Designing a minibinder against a bacterial DinB family protein

Our target was a bacterial protein of the DinB family, possibly a single domain of it. Its site combined helices bearing aromatic residues and histidines with neighbouring loops, one of them rich in proline.

Here is the target sequence: MDASQTPASPATSHPFVQKLRKHREYFHRTLECFRDGDASFRLTQESMTAAGQVLHAAAAIEYFLSGLFGTFEGWSTMSQRQRGFVDMSWAQSANTSPQERNDTPELQEAGRSLKKAAELFDRSMDSASAMFGARTMEELTQAPLLPNPLFPPWFTAAQVFELMLDHTAHHRGALSQYARGLGLEPKIPYFDMAEALHEAMLLSGQESKAGAPVVASP

And here is the starting binder, 87 residues long: MSEEEYLRRYRKYRKELVKKAEEYRKELLEEGVKGEFELAQLVFEKLFRDLLKEREKLGEDDPDFKIMEQVFYAYFWKNFFLKFIWR

The predicted pose of the binder on its target:
């Protein structure tokens, strides 16, 4: 018996924080099949590397958060952290570059290590969880945005949140194709298949005890 | 406001914005700004500051300000977001 399971109440979790946790899990499941040395793989010379895809997703999250929740004072006064993510977006571009001299040591290492790139992605997801989780659902769905250079004020934070998740999924989808290009077999990202089959077996108690049928994913 | 008058003002404000963007870009290049991403961000910062001045002058509910605002965000998304974020 495993008594160490976290007893958190799902009724007290912020819905957007729950979605961010799910999307982080999806992203990591897609990354599981990669080796750390696959960081520099790209499908073409015009494509971002695998690490580039991860870092770009992380940088875009930080960029969206700065537009939603940062006090706009101008790009020249952006925090060093946000500025580092902005420079990282350029480091993701295709290449072998003199621009590497503009990267911080952390970004250079993350460009060569999917583990380090994923750590930066996790930090961006943590920031998103903190910033969205600090607002009520009413604030996120009803209030107009404060003036900012990124998003029109007739958007809500909830609409930007959905765009942010879709953009994250877009780059996760690219990583699935990179995995296939490497001859790897990417996992289904949406759930642990062994867990899902186990739960289905438990719920089917009165039916045949044969294993659950294989369900084709859409 | 009629759809025809709306479109006429929209095109006018877009032309003015594009011209101002080109002027800011030229100034920043002469100041030694390097890097296409940094250059674009600084241009859009200046354009956004101009938009805030119009907001203060005209008020956020002014019909011309609302068109200028729409023009700004449409231009930003076409020329920054699609170019740098959606690659």
């Amino acid at each position: 018996m495993d008594a160490s399971q976290t007893p958190a109440s799902p009724a007290t979790s912020h819905p957007f924080v729950q979605k961010l946790r799910k999307h982080r899990e999806y992203f990591h499941r897609t990354l599981e099949c990669f080796r750390d040395g696959d960081a520099s793989f790209r499908l073409t010379q015009e494509s971002m590397t695998a690490a580039g895809q991860v870092l770009h997703a992380a940088a875009a999250i930080e960029y969206f958060l700065s537009g939603l929740f940062g006090t706009f004072e101008g790009w020249s006064t952006m925090s060093q952290r946000q500025r580092g993510f902005v420079d990282m977006s350029w480091a993701q571009s295709a290449n072998t570059s003199p621009q590497e001299r503009n990267d911080t040591p952390e970004l250079q290492e993350a460009g060569r290590s999917l583990k380090k790139a994923a750590e930066l992605f996790d930090r961006s997801m943590d920031s998103a969880s903190a910033m969205f989780g600090a607002r009520t659902m009413e604030e996120l769905t009803q209030a107009p945005l404060l003036p900012n250079p990124l998003f029109p004020p007739w958007f809500t934070a909830a609409q930007v949140f959905e765009l942010m998740l879709d953009h994250t999924a877009h780059h996760r989808g690219a990583l699935s194709q990179y995995a296939r290009g490497l001859g790897l077999e990417p996992k289904i990202p949406y759930f642990d298949m062994a867990e899902a089959l186990h739960e289905a077996m438990l719920l089917s108690g009165q039916e045949s005890k044969a294993g659950a049928p294989v369900v084709a994913s859409p | 406001m009629s759809e025809e008058e709306y479109l006429r003002r929209y095109r006018k404000y877009r032309k003015e914005l594009v011209k101002k963007a080109e002027e800011y870009r030229k100034e920043l290049l002469e100041e030694g700004v390097k890097g296409e991403f940094e250059l674009a961000q600084l241009v859009f910062e200046k354009l956004f500051r101009d938009l805030l001045k119009e907001r203060e002058k005209l008020g956020e509910d002014d019909p011309d300000f609302k068109i200028m605002e729409q023009v700004f965000y449409a231009y930003f998304w076409k020329n920054f977001f699609l170019k740098f974020i959606w690659r």

All structures and binding effects were computed, not measured. At the start, the binder met the target through its second and third helices. Each design made changes to the running best binder, and I will always mark the target's residues as such.

Design 1. E69F, in helix 3, had a negative predicted effect. The glutamate had rested against target P153 and W154. Phenylalanine might seem a natural partner for those rings, but the binder could no longer be placed reliably, so the contacts offered no explanation.

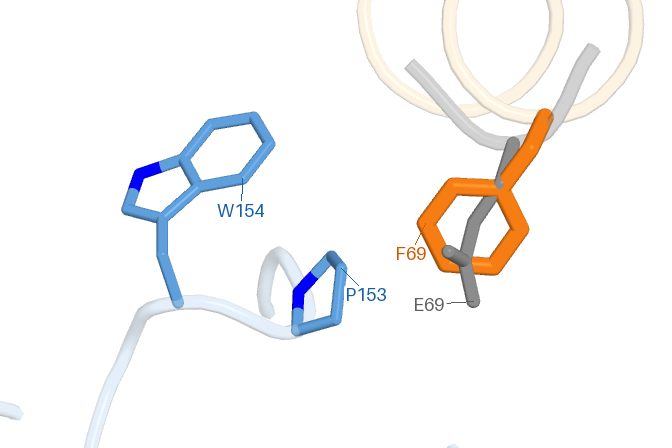
E69F, with the old side chain in gray, the new one in orange, and target P153 and W154 in blue. Throughout, dashed lines are the polar contacts of just the one model drawn; only those that persist from model to model count as bonds in the text.

Design 2. F37M, Q41Y and F48L in helix 2, with F81V in helix 3, gave a far poorer predicted binder. The original residues had touched target V86, W75, F72 and F64, respectively. No dependable arrangement emerged. Losing aromatic surface may have hurt, though we cannot blame any one change.

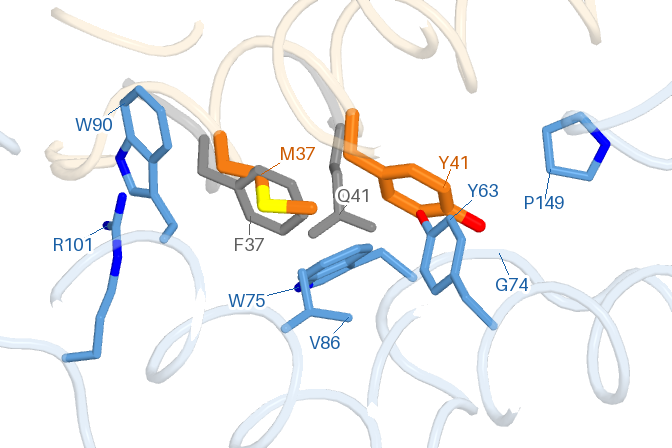
Q41Y and F37M, shown with target Y63, W75 and V86.

Design 3. F37A, Q41R, R49M and W86K were predicted to destabilize the complex greatly. On helix 2, F37 and Q41 had met target V86 and W75, while R49 only grazed the surface. On helix 3, W86 had leaned on target H167 and H170. The new placement was uncertain, but alanine and lysine were probably poor substitutes for broad rings.

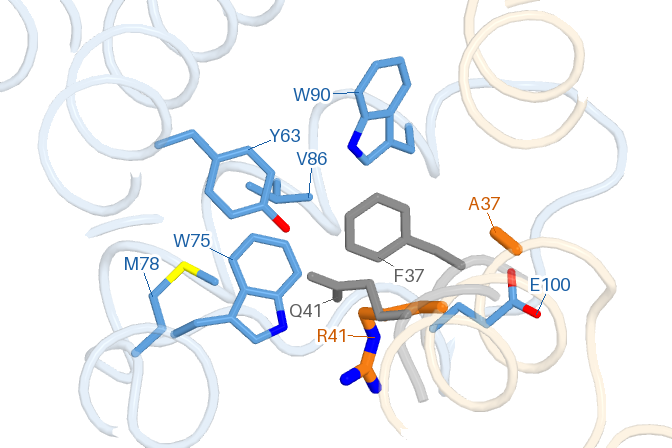
Q41R and F37A, with target Y63, W75 and V86.

Design 4. For F48V, L52Q, F80I and F84W, the predicted effect was negative. In helix 2, the smaller V48 kept target F72 and P149 but lost target P147 and N148, while Q52 reached target F72. In helix 3, I80 gave up target Y63, W84 stayed peripheral, and the unchanged W77 lost its hydrogen bond to the backbone of target L150. A looser hold on the proline-rich loop may have contributed.

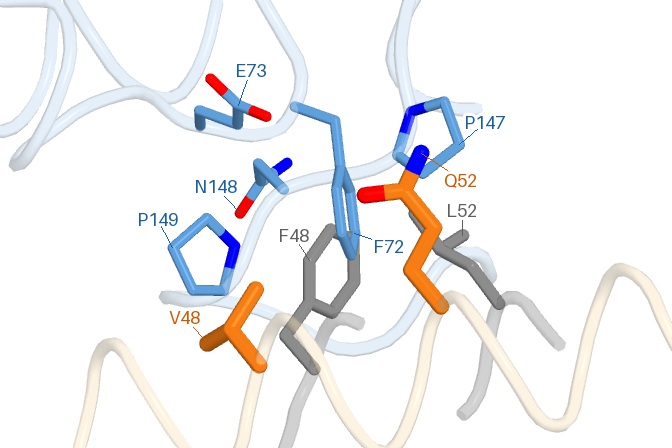
F48V and L52Q, with target F72, P147, N148 and P149.

Design 5. Combining Q41K, Y73I, F76M and W86N produced a much poorer predicted binder, with no trustworthy placement. Consider Y73, in helix 3: it had hydrogen-bonded to the backbone of target N148 and lain against target F151, P152 and P153. Isoleucine offers neither a hydroxyl nor a ring. That may have mattered, although the residues facing target W75, L150 and H170 changed too.

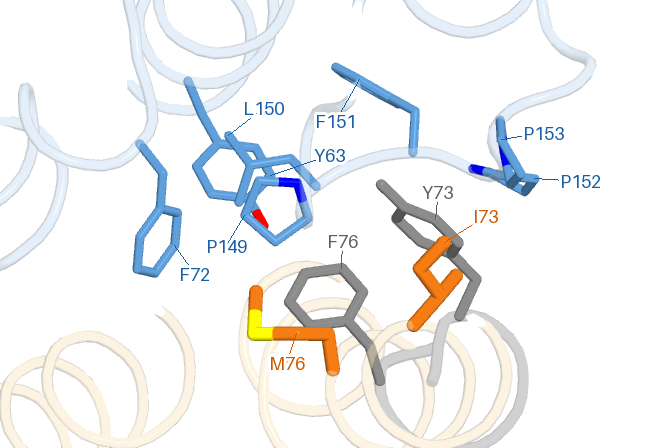
Y73I and F76M, with the target loop from P149 to P153.

Design 6. Q41A, R55Y, F72V and Y73D had a strongly negative predicted effect. Binder R55 and F72 had only brushed the proline-rich loop, whereas Q41 and Y73 had been well engaged. The new contacts could not be trusted, but putting a charged aspartate against nonpolar rings was plausibly costly.

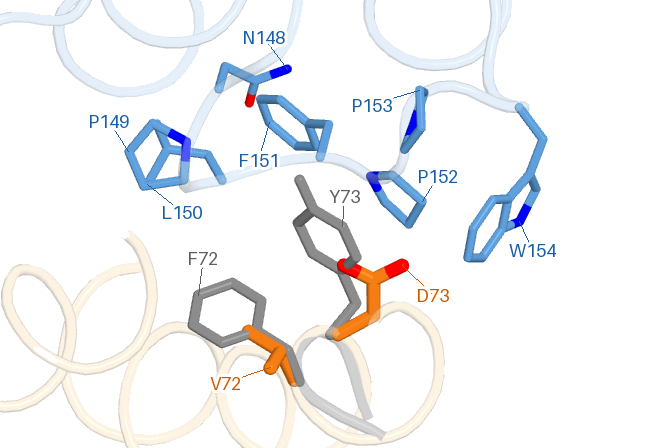
Y73D and F72V, laid onto the earlier design's pose, with target N148 through W154.

Design 7. Q70W, Y73M, W77S and F81I, all in helix 3, were predicted to destabilize the complex severely. Q70 had been marginal, but Y73 and W77 had hydrogen-bonded to the target loop's backbone, and F81 had met target F64. The binder found no convincing position, perhaps because so much of its aromatic face had gone. The starting binder remained the running best.

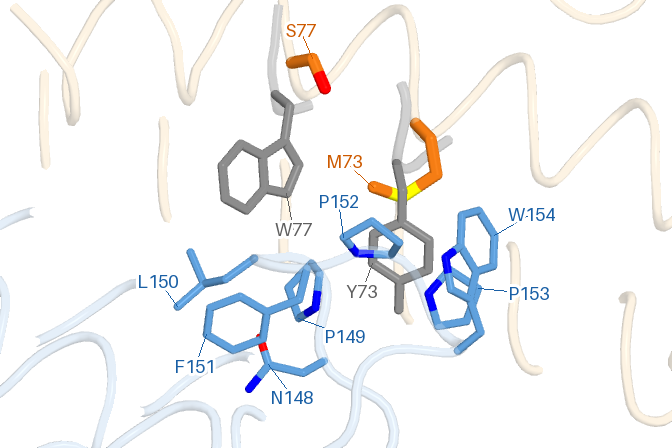
Y73M and W77S, with target N148, L150 and F151.

Design 8. With G35R in a loop and F44M in helix 2, the predicted effect was positive. Neither position had made a lasting contact before. Now R35 formed a salt bridge with target D87 and hydrogen-bonded to the backbone of target E100 and R101. The flexible M44 settled against target W75 and P149, and binder F72 also engaged that proline. Widening the interface probably helped, through either change or both, and this became the running best.

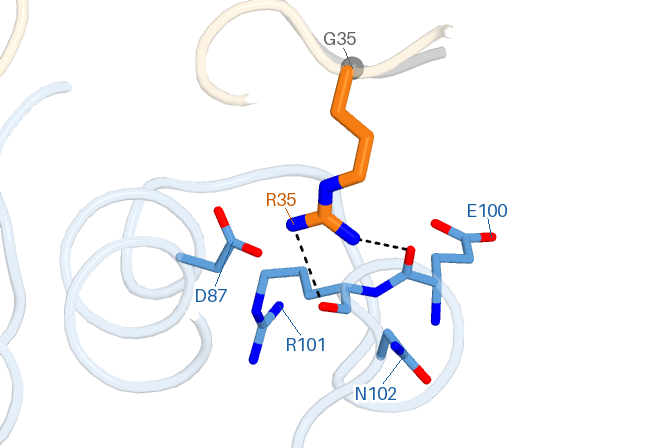
G35R, with target D87, E100, R101 and N102.

Design 9. F48W and Y73L made a far poorer predicted binder. W48 kept most of the phenylalanine's partners but lost target P149. L73 retained only target P152, and the hydrogen bond to target N148 disappeared. Elsewhere, R49 and E69 parted from target F72 and W154, respectively. Again, reduced contact with the proline-rich loop seemed a likely cause.

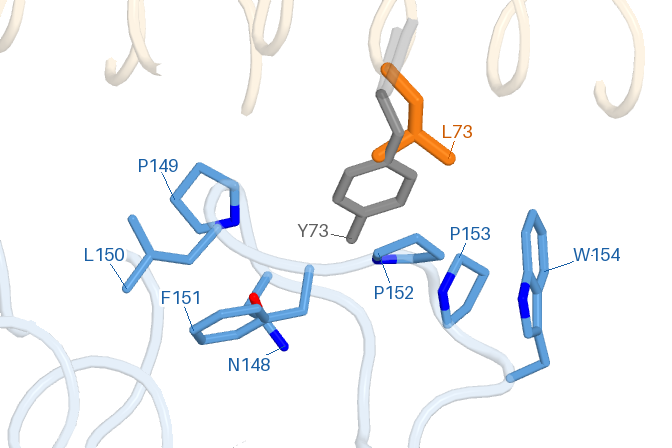
Y73L, with target N148, P149, F151, P152 and P153.

Design 10. E16K and Q41M were predicted to destabilize the complex. Position 16, in helix 1, stayed clear of the interface. In the running best, Q41 hydrogen-bonded to target Y63; methionine lost that bond while still touching target W75. The missing amide was a reasonable suspect, though packing elsewhere against target D87 and W154 also lapsed.

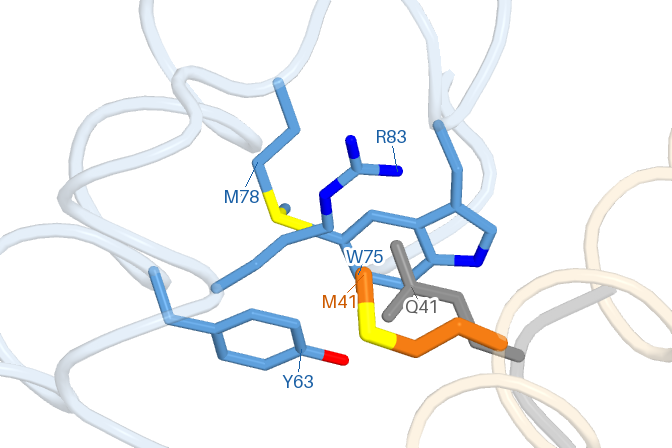
Q41M, with target Y63 and W75.

Design 11. R87M, at the binder's C terminus, had an essentially neutral predicted effect. Arginine had lain against target W90, whereas methionine skimmed target M48, H56 and H171. This suggested a tolerant position, and the change was not kept.

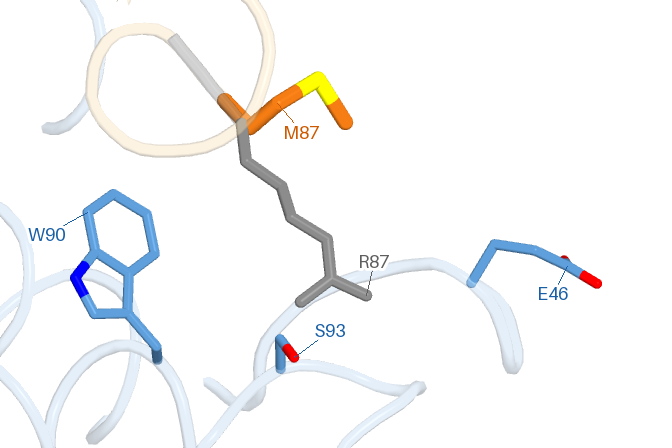
R87M, with target E46, W90 and S93.

Design 12. L42E, E45F, E60K and R87P together yielded a better predicted binder. In helix 2, the glutamate at 45 had touched target F72 and S76, and the phenylalanine instead met target W75. Positions 42 and 60 made no persistent contact, and P87 preserved the contact with target W90. Q41 gained packing against target Y63, while some against target D87 and W154 was lost. A ring plausibly suited this aromatic patch, but its contribution was not isolated here. All four changes entered the running best.

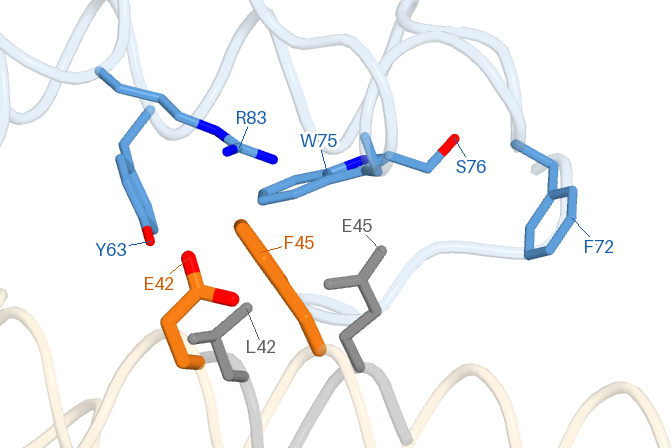
E45F and L42E, with target F72, W75 and S76.

Design 13. F84Y, in helix 3, was predicted to stabilize the complex. The phenylalanine had scarcely reached target H56 and W90, but tyrosine sat against target Q92. W86 also gained a backbone hydrogen bond with target H171, and R35 reached target N102. The added hydroxyl may have suited this more polar edge of the site, and the change was carried forward.

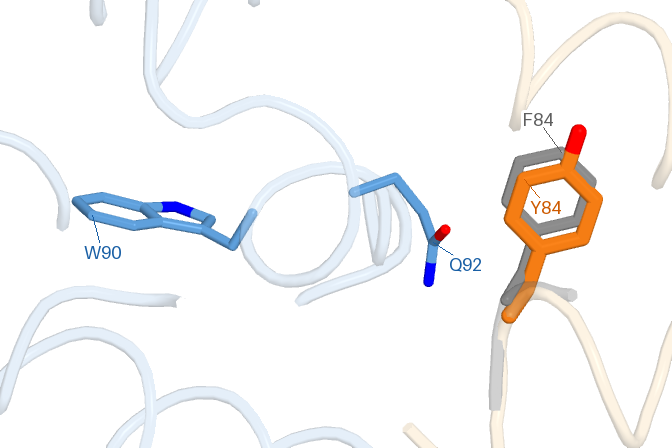
F84Y, with target W90 and Q92.

Design 14. The predicted effect of R35Q, F37A, M44E and F72D was sharply negative. Q35 still hydrogen-bonded to target E100, but A37 lost the whole patch that F37 had covered: target Y63, V86, D87 and M88. E44 gained a hydrogen bond to target Y63 while losing target L150, and D72 let go of target P149. Lost nonpolar packing probably outweighed the new bond.

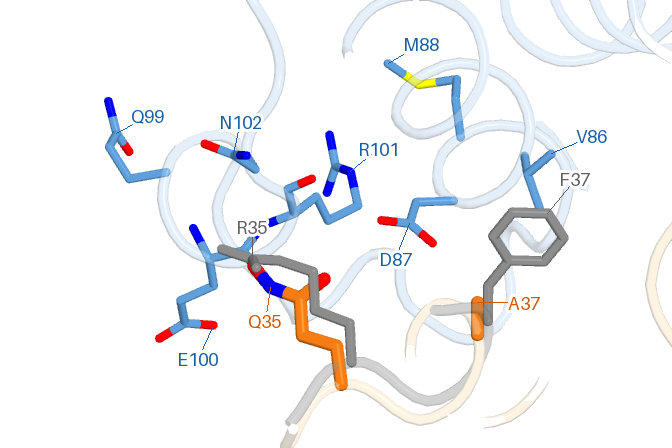
R35Q and F37A, with target V86, D87, M88, E100 and R101.

Design 15. F45L gave a poorer predicted binder. In the running best, F45 spanned target F72, W75, S76 and P149, and leucine kept only target W75 and P149. Neighbouring contacts shifted too, including the loss of the hydrogen bond from R49 to target S76. Since this change came alone, it suggested that the ring's breadth mattered beyond simple hydrophobicity.

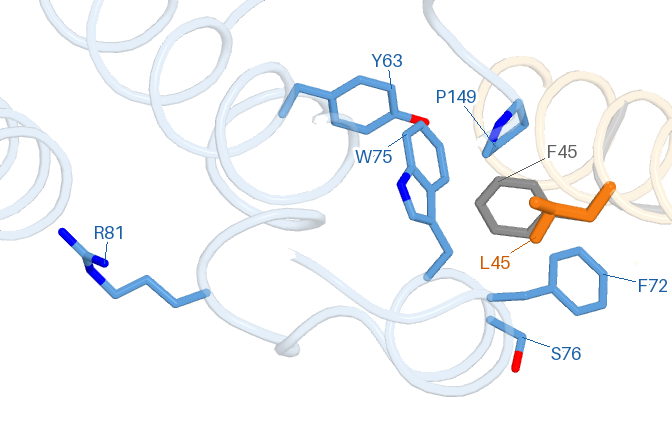
F45L, with target F72, W75, S76 and P149.

The overall best was therefore design 13, a far better predicted binder than the start, with a confidently modelled interface. It carried G35R, L42E, F44M, E45F, E60K, F84Y and R87P.

Here is its sequence: MSEEEYLRRYRKYRKELVKKAEEYRKELLEEGVKREFELAQEVMFKLFRDLLKEREKLGKDDPDFKIMEQVFYAYFWKNFFLKYIWP

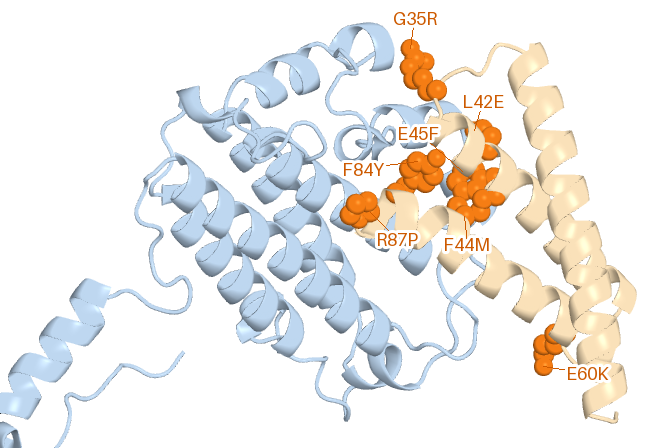
The whole final complex, with the target in pale blue, the binder in pale orange, and side chains that differ from the start as orange spheres.

So what did this target want? The predictions favored a broad aromatic face with well-placed hydrogen bonds. Binder Y73 and W77 brought both rings and backbone-directed hydrogen bonds to the target's proline-rich loop, flanked by nonpolar M44 and F48. Binder F37, F45, F80 and F81 covered the target's helical aromatics, while I85 and W86 met its histidines. Among polar partners, the favored designs had arginine at 35 reaching the backbone of target E100, glutamine at 41 bonding to target Y63, and tyrosine at 84 beside target Q92.

Single changes supported phenylalanine over leucine at 45, tyrosine over phenylalanine at 84, and glutamate over phenylalanine at 69. The other preferences were inferred from contacts and grouped changes. With that caution, the predictions argued against stripping the rings from 37, 48, 73 or 77, putting acidic residues in place of those at 44, 72 or 73, or assuming that a bigger hydrophobic side chain would always help.